How can a small helical protein hold on to a surface where greasy side chains lie among acidic and basic ones? That is the problem posed by this site on a nucleotidyltransferase domain-containing protein from Sphaerotilaceae. Covering nonpolar surface is generally favorable, but a charged group that loses its water needs a partner in return.

The target sequence is: MTAPADEAALAARLSIEPHHLALVRQILARLLPEREVWAFGSRAGGGAHPPKPWSDLDLAVIGAHALTLDEQAALAEAFSESDLPWRVDVVDWATLDEAFRARIAAARLLVLSGSQRSGSR

The starting design, a minibinder of 71 residues, is: SERERQQRTFEYTVELAERYAEAGKLKDSEDDRLRYNYKKNQFLKNFEAFKKIADPETVEKLKKEVEKKLQ

Predicted structure:
């Protein structure tokens, strides 16, 4: 199995630089260990228009349990303190209604698989 | 520390109010409505969560900051 994701290929799909994707993944893995994360919205092909260079990176944190206020605030702080050239907007999948979940699922890209890979051993 | 954690969540809640206000200015598409409803609920839930961890004076300060963002 290759590394968790082909960073250059995913970054190209999202219209972002690979080193920015790496930083996003690093922040997510540090603050939300074991959570799966999807990109959605314009950068994931989920809108009427292609993304602009300044378009938000829209992320959904997947799981049955809602993020705590502290987890959400820590993520927002980490992204705000980073040198990313666009805003990162994180939605909490556990709190979404069915219509929004369906919209996200229809056009999403896997950003982080969320957990340690135990199956390769 | 708890003081640093509370300040971070205070600032985050003000940011949520900004994002909620911003989403209310969007065009009348289904995507816009879904995002608006999410931003509204995200703000309300987190505001309630903040009220449970902060003293009344800090909550009142947050209310005033939020009101500025929401008009």

All structures and binding changes described here are a computer model's predictions, not experimental observations. The binder meets the site with its first two helices. Residues of the target are always identified as such, and all others belong to the binder. Each candidate makes one swap in the best design so far and is compared with it.

What does T9N do in the first helix? The candidate is predicted to bind better than the start. Threonine rests against target L69 and A73, whereas asparagine keeps the leucine contact, leaves the alanine and hydrogen bonds to target D70. That bond may help, but so may removing a beta-branched residue, which fits poorly in a helix. T9N is carried forward in the best design so far.

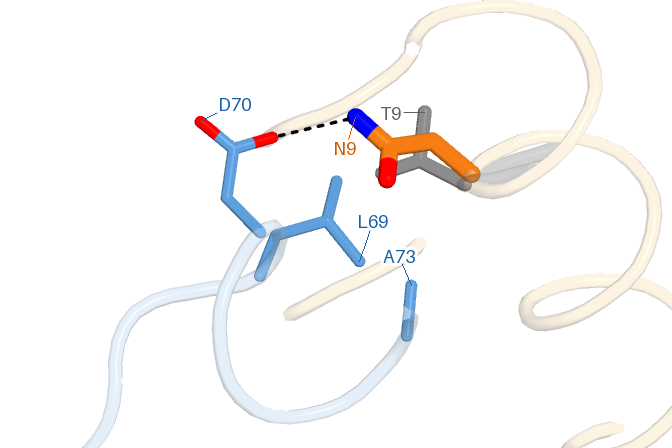
T9N is shown with the old side chain in gray, the new one in orange, and target L69, D70 and A73 in blue. Here and below, any dashes link polar atoms that lie close in one sampled model; a bond that most other predictions lack is treated as absent in the text.

How does N46Q, a longer amide in the second helix, fare? Predicted binding is weaker. Asparagine touches target L69 and hydrogen bonds to target Q72, while glutamine loses the bond and only grazes the leucine. N9, Y12 and F50 also lose contact with that leucine, suggesting that the extra length disturbs the surrounding fit. N46 stays.

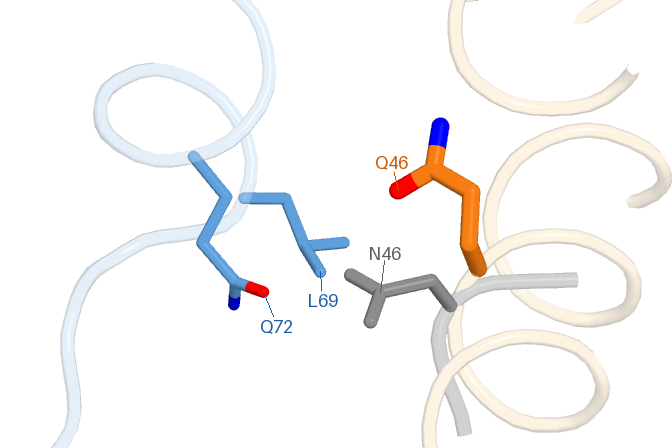
N46Q is shown beside target L69 and Q72.

What happens when Y38F removes a hydroxyl from the second helix? Predicted affinity is lower. Either ring lies against target V91, L96 and F100, but only tyrosine hydrogen bonds to the backbone of target D92. Losing that link with no replacement nearby may be the cost, although contacts also shift elsewhere, with E11 coming close to the like-charged target E77.

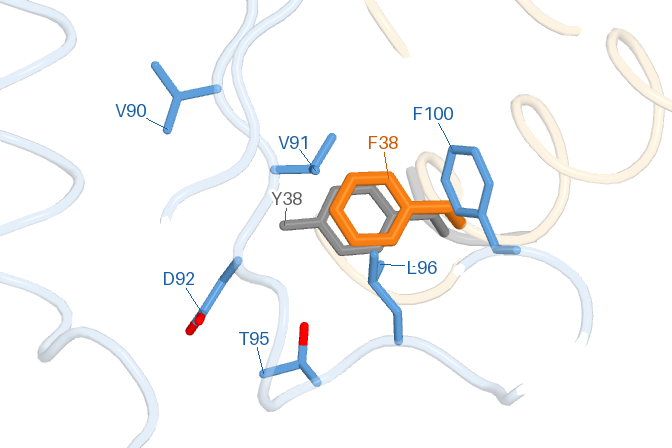
Y38F appears among target V90, V91, D92, T95, L96 and F100.

What comes of exchanging one positive residue for another in the first helix, with R8K? The candidate is inferior by the score. Lysine keeps arginine's salt bridge to target E77 but gives up its contacts with target A73 and A74, and N46 disengages too. Charge alone seems insufficient here, perhaps because arginine's broad, flat end also covers the target helix.

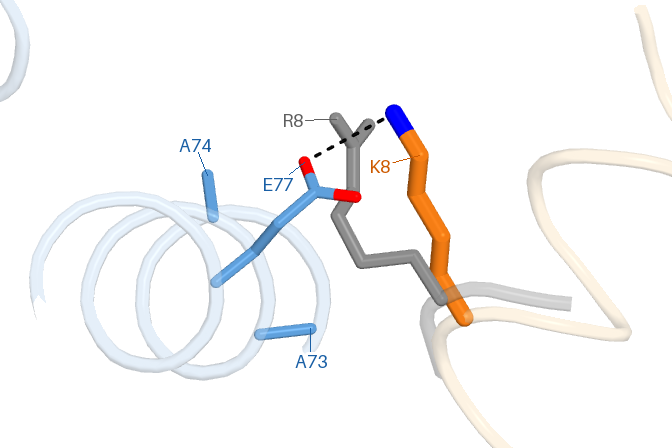
R8K is drawn with target A73, A74 and E77.

What if Y38M replaces the ring with a flexible chain? Predicted binding is about the same, so Y38 stays. Methionine covers target V91, L96 and F100 without the bond to the backbone of target D92, which is therefore dispensable in some settings. A more adaptable fit may compensate, as may a new hydrogen bond from Q42 to the backbone of target V90.

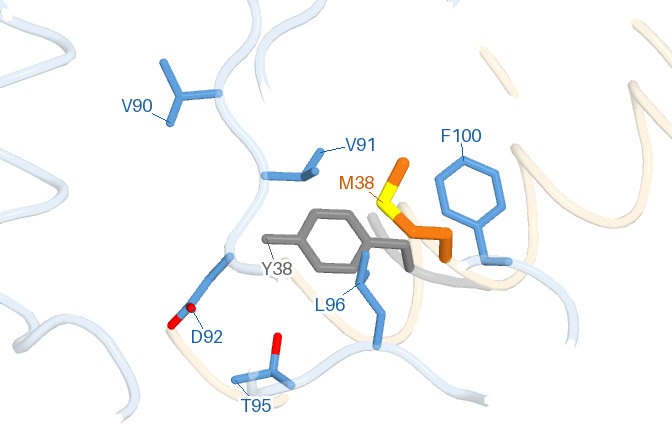
Y38M is shown with target V90, V91, D92, T95, L96 and F100.

How does the second helix take an acid, through L34E? This candidate is predicted to bind worse. Leucine nestles against target A99, F100 and R103. Glutamate still touches the latter two and forms a salt bridge with the arginine, but it loses the alanine. The new ion pair probably fails to repay the cost of putting a charge against nonpolar surface.

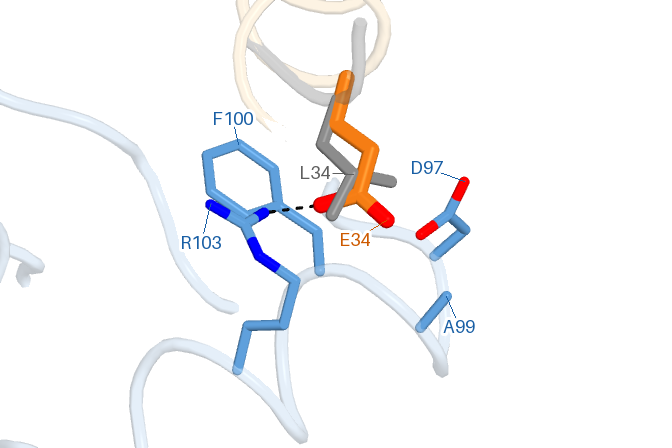
L34E appears beside target D97, A99, F100 and R103.

What does the nonpolar swap N9M change? Predicted affinity is essentially level, and N9 is retained. Methionine keeps the contact with target L69 but makes no hydrogen bond to target D70. That bond is thus unlikely to be the whole story behind T9N. Asparagine and methionine both lack threonine's beta branch, which may be their shared advantage.

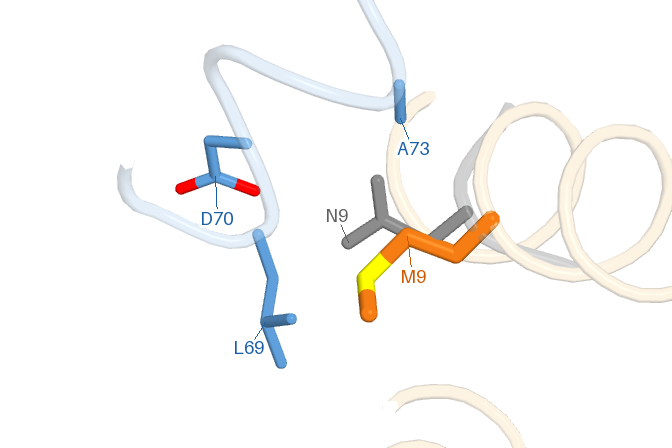
N9M is drawn with target L69, D70 and A73.

Where does Y12M, in the first helix, lead? It leads to weaker predicted binding. Like tyrosine, methionine reaches target L69, Q72, A73 and A76, but the hydrogen bond to the glutamine is gone. The swap removes both a hydroxyl and a ring, so the bond need not be the cause. A thin, flexible chain may simply cover this helical face less well.

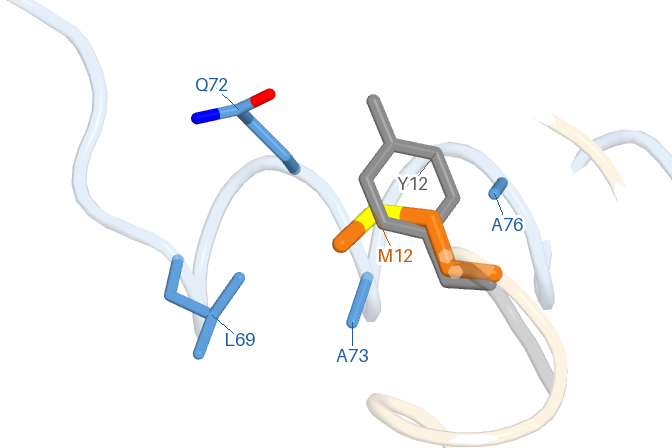
Y12M is shown against target L69, Q72, A73 and A76.

What follows when R8N puts a short, neutral amide in place of arginine? Predicted affinity is far lower. Asparagine hydrogen bonds to target E77, but the salt bridge and the packing against target A73, A74 and E77 disappear. Set beside the smaller loss with lysine, this suggests that charge and reach both contribute.

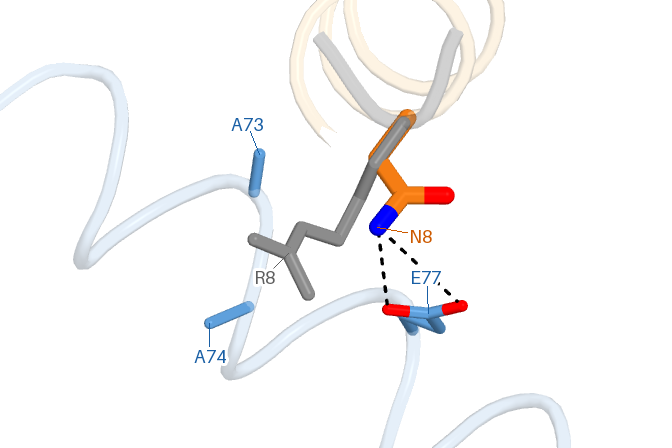
R8N appears with target A73, A74 and E77.

How does R5K fare near the start of the first helix? The candidate is predicted to bind worse. Arginine lies against target D70 and forms a salt bridge with it, while lysine makes only glancing contact. The charge is unchanged, so the likely difference is arginine's greater reach and its ability to meet a carboxylate edge-on.

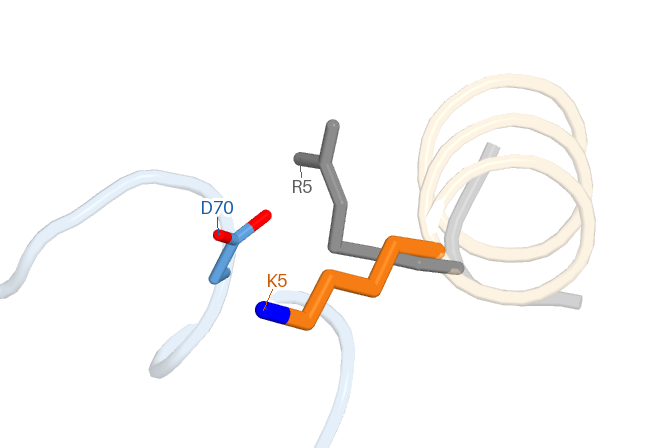
R5K is shown next to target D70.

What is the effect of trimming a second-helix side chain with K39A? The result is far inferior by the score. Lysine forms a salt bridge with target D89, and with alanine the binder can no longer be placed reliably on the target. The ion pair may be an anchor, though there are no trustworthy new contacts to confirm this.

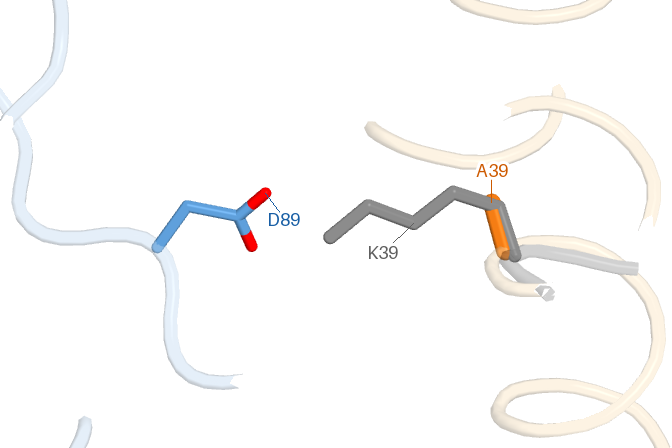
K39A is laid onto the earlier design's pose, beside target D89.

What about Q42K, which adds a positive charge to the second helix? Predicted binding is weaker. Glutamine hydrogen bonds to target Q72, whereas lysine bonds to the backbone of target V90 instead. The new charge gains no salt bridge, so it may cost more to take out of water than it earns back.

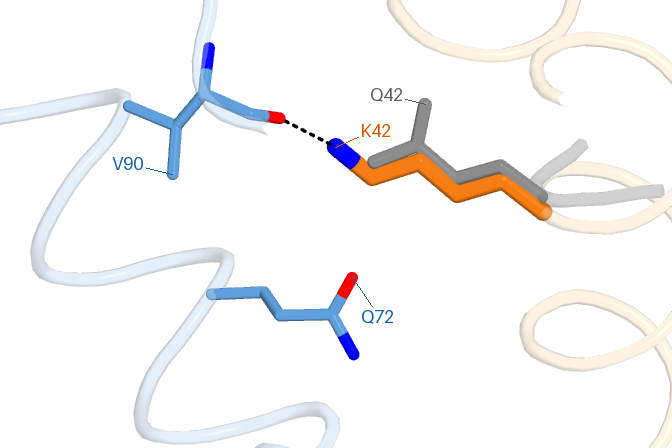
Q42K is drawn with target Q72 and V90.

How does a small polar residue compare with leucine, in L34T? The candidate has lower predicted affinity. Threonine stays in touch with target F100 and R103 and adds a hydrogen bond to the arginine, but no longer reaches target A99. As with glutamate, an added polar contact appears to be a poor trade for leucine's nonpolar bulk.

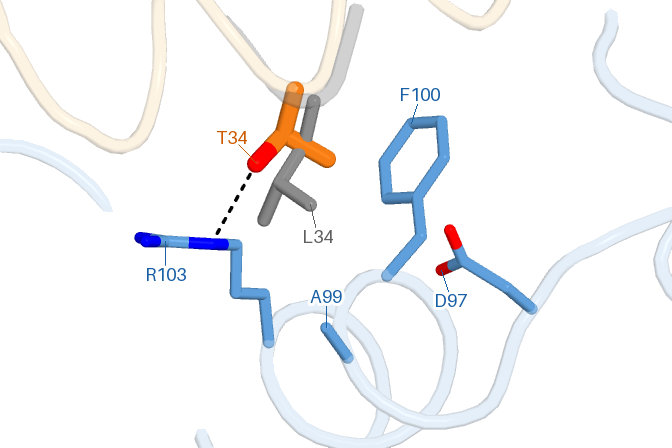
L34T is shown with target D97, A99, F100 and R103.

What does a compact ring do at position 8, with R8H? Predicted binding is much weaker. Histidine touches target E77 and hydrogen bonds to it, but arginine's salt bridge and its contacts with target A73 and A74 are lost. Being short and mostly uncharged at neutral pH, histidine probably shares asparagine's shortcomings.

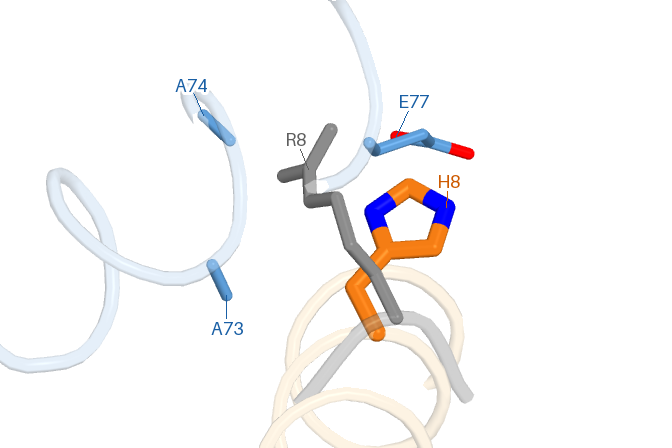
R8H appears beside target A73, A74 and E77.

What happens when L34R brings in a long, basic side chain? The candidate is predicted to bind far worse. Leucine sits against target A99, F100 and R103, but the arginine variant yields no dependable bound arrangement to compare. Crowding and repulsion from target R103 are plausible causes, inferred only from leucine's surroundings.

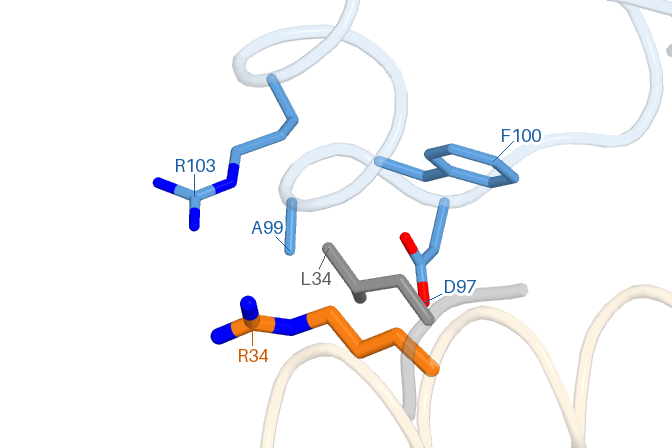
L34R is overlaid on the earlier design's pose, with target D97, A99, F100 and R103.

What comes of removing the hydroxyl at position 12, with Y12F? Predicted affinity is higher. Phenylalanine keeps the contacts with target L69, Q72, A73 and A76 while giving up the hydrogen bond to the glutamine. Together with Y12M, this points to the ring as the useful part, and the hydroxyl may cost more to bury than its bond returns. Y12F joins T9N in the best design so far.

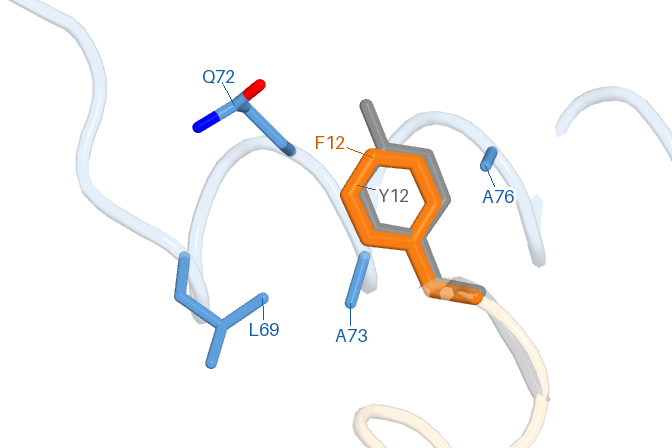
Y12F is drawn against target L69, Q72, A73 and A76.

How does Q7R affect the first helix's hold? Predicted binding is about unchanged, and the swap is not kept. Glutamine has no lasting contact with the target, while arginine forms a salt bridge with target E77. That acid already pairs with R8, and E11 now lies close to it as well, so repulsion may offset whatever the extra bridge offers.

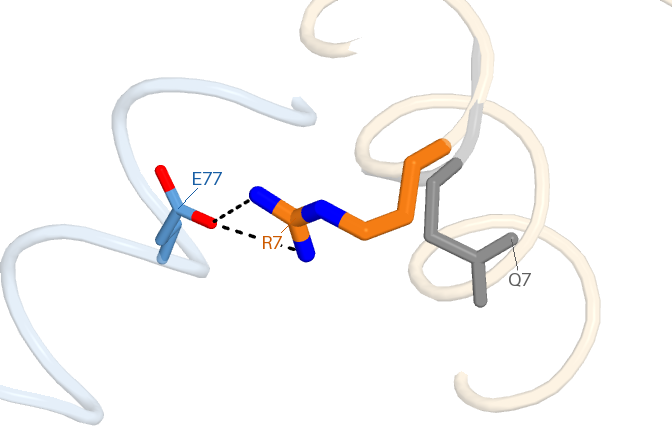
Q7R is shown next to target E77.

What if N46D turns the amide into an acid of similar size? The candidate is inferior by the score. Aspartate still touches target L69 but loses the hydrogen bond to target Q72, and F50 slips off the leucine. Since glutamine also falls short here, the position seems to favor both asparagine's length and its neutral amide.

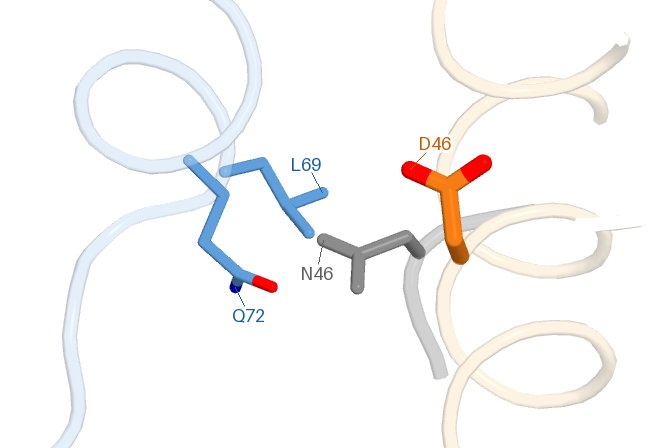
N46D appears with target L69 and Q72.

The best design overall is T9N/Y12F, which is predicted to bind better than the start and has a confidently modelled interface. Its sequence is: SERERQQRNFEFTVELAERYAEAGKLKDSEDDRLRYNYKKNQFLKNFEAFKKIADPETVEKLKKEVEKKLQ

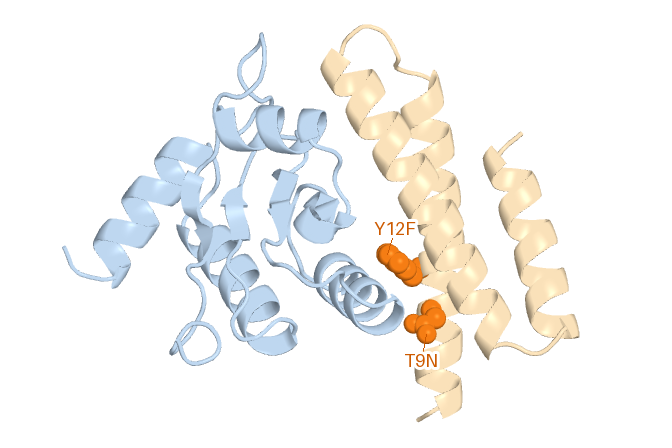
The whole final complex is shown with the target in pale blue, the binder in pale orange and the T9N/Y12F side chains as orange spheres.

Along the first helix, the predictions favor arginine at positions 5 and 8, paired with target D70 and E77, and a plain aromatic ring at position 12 over target L69, Q72, A73 and A76. Position 9 does better with asparagine than threonine, and methionine serves about equally well.

Along the second helix, they favor leucine at position 34 against target A99 and F100, tyrosine or methionine at 38 over target V91, L96 and F100, and lysine at 39 for target D89. The neutral amides Q42 and N46 suit target Q72.

The swaps the predictions disfavor most put a short, neutral residue at position 8, alanine at 39 or arginine at 34. Lysine at 5 or 8, polar residues at 34, phenylalanine at 38, lysine at 42 and a longer or acidic side chain at 46 also lower predicted affinity. In these models, an extra hydrogen bond or salt bridge is no guarantee of a gain, especially when it comes at the expense of nonpolar contact.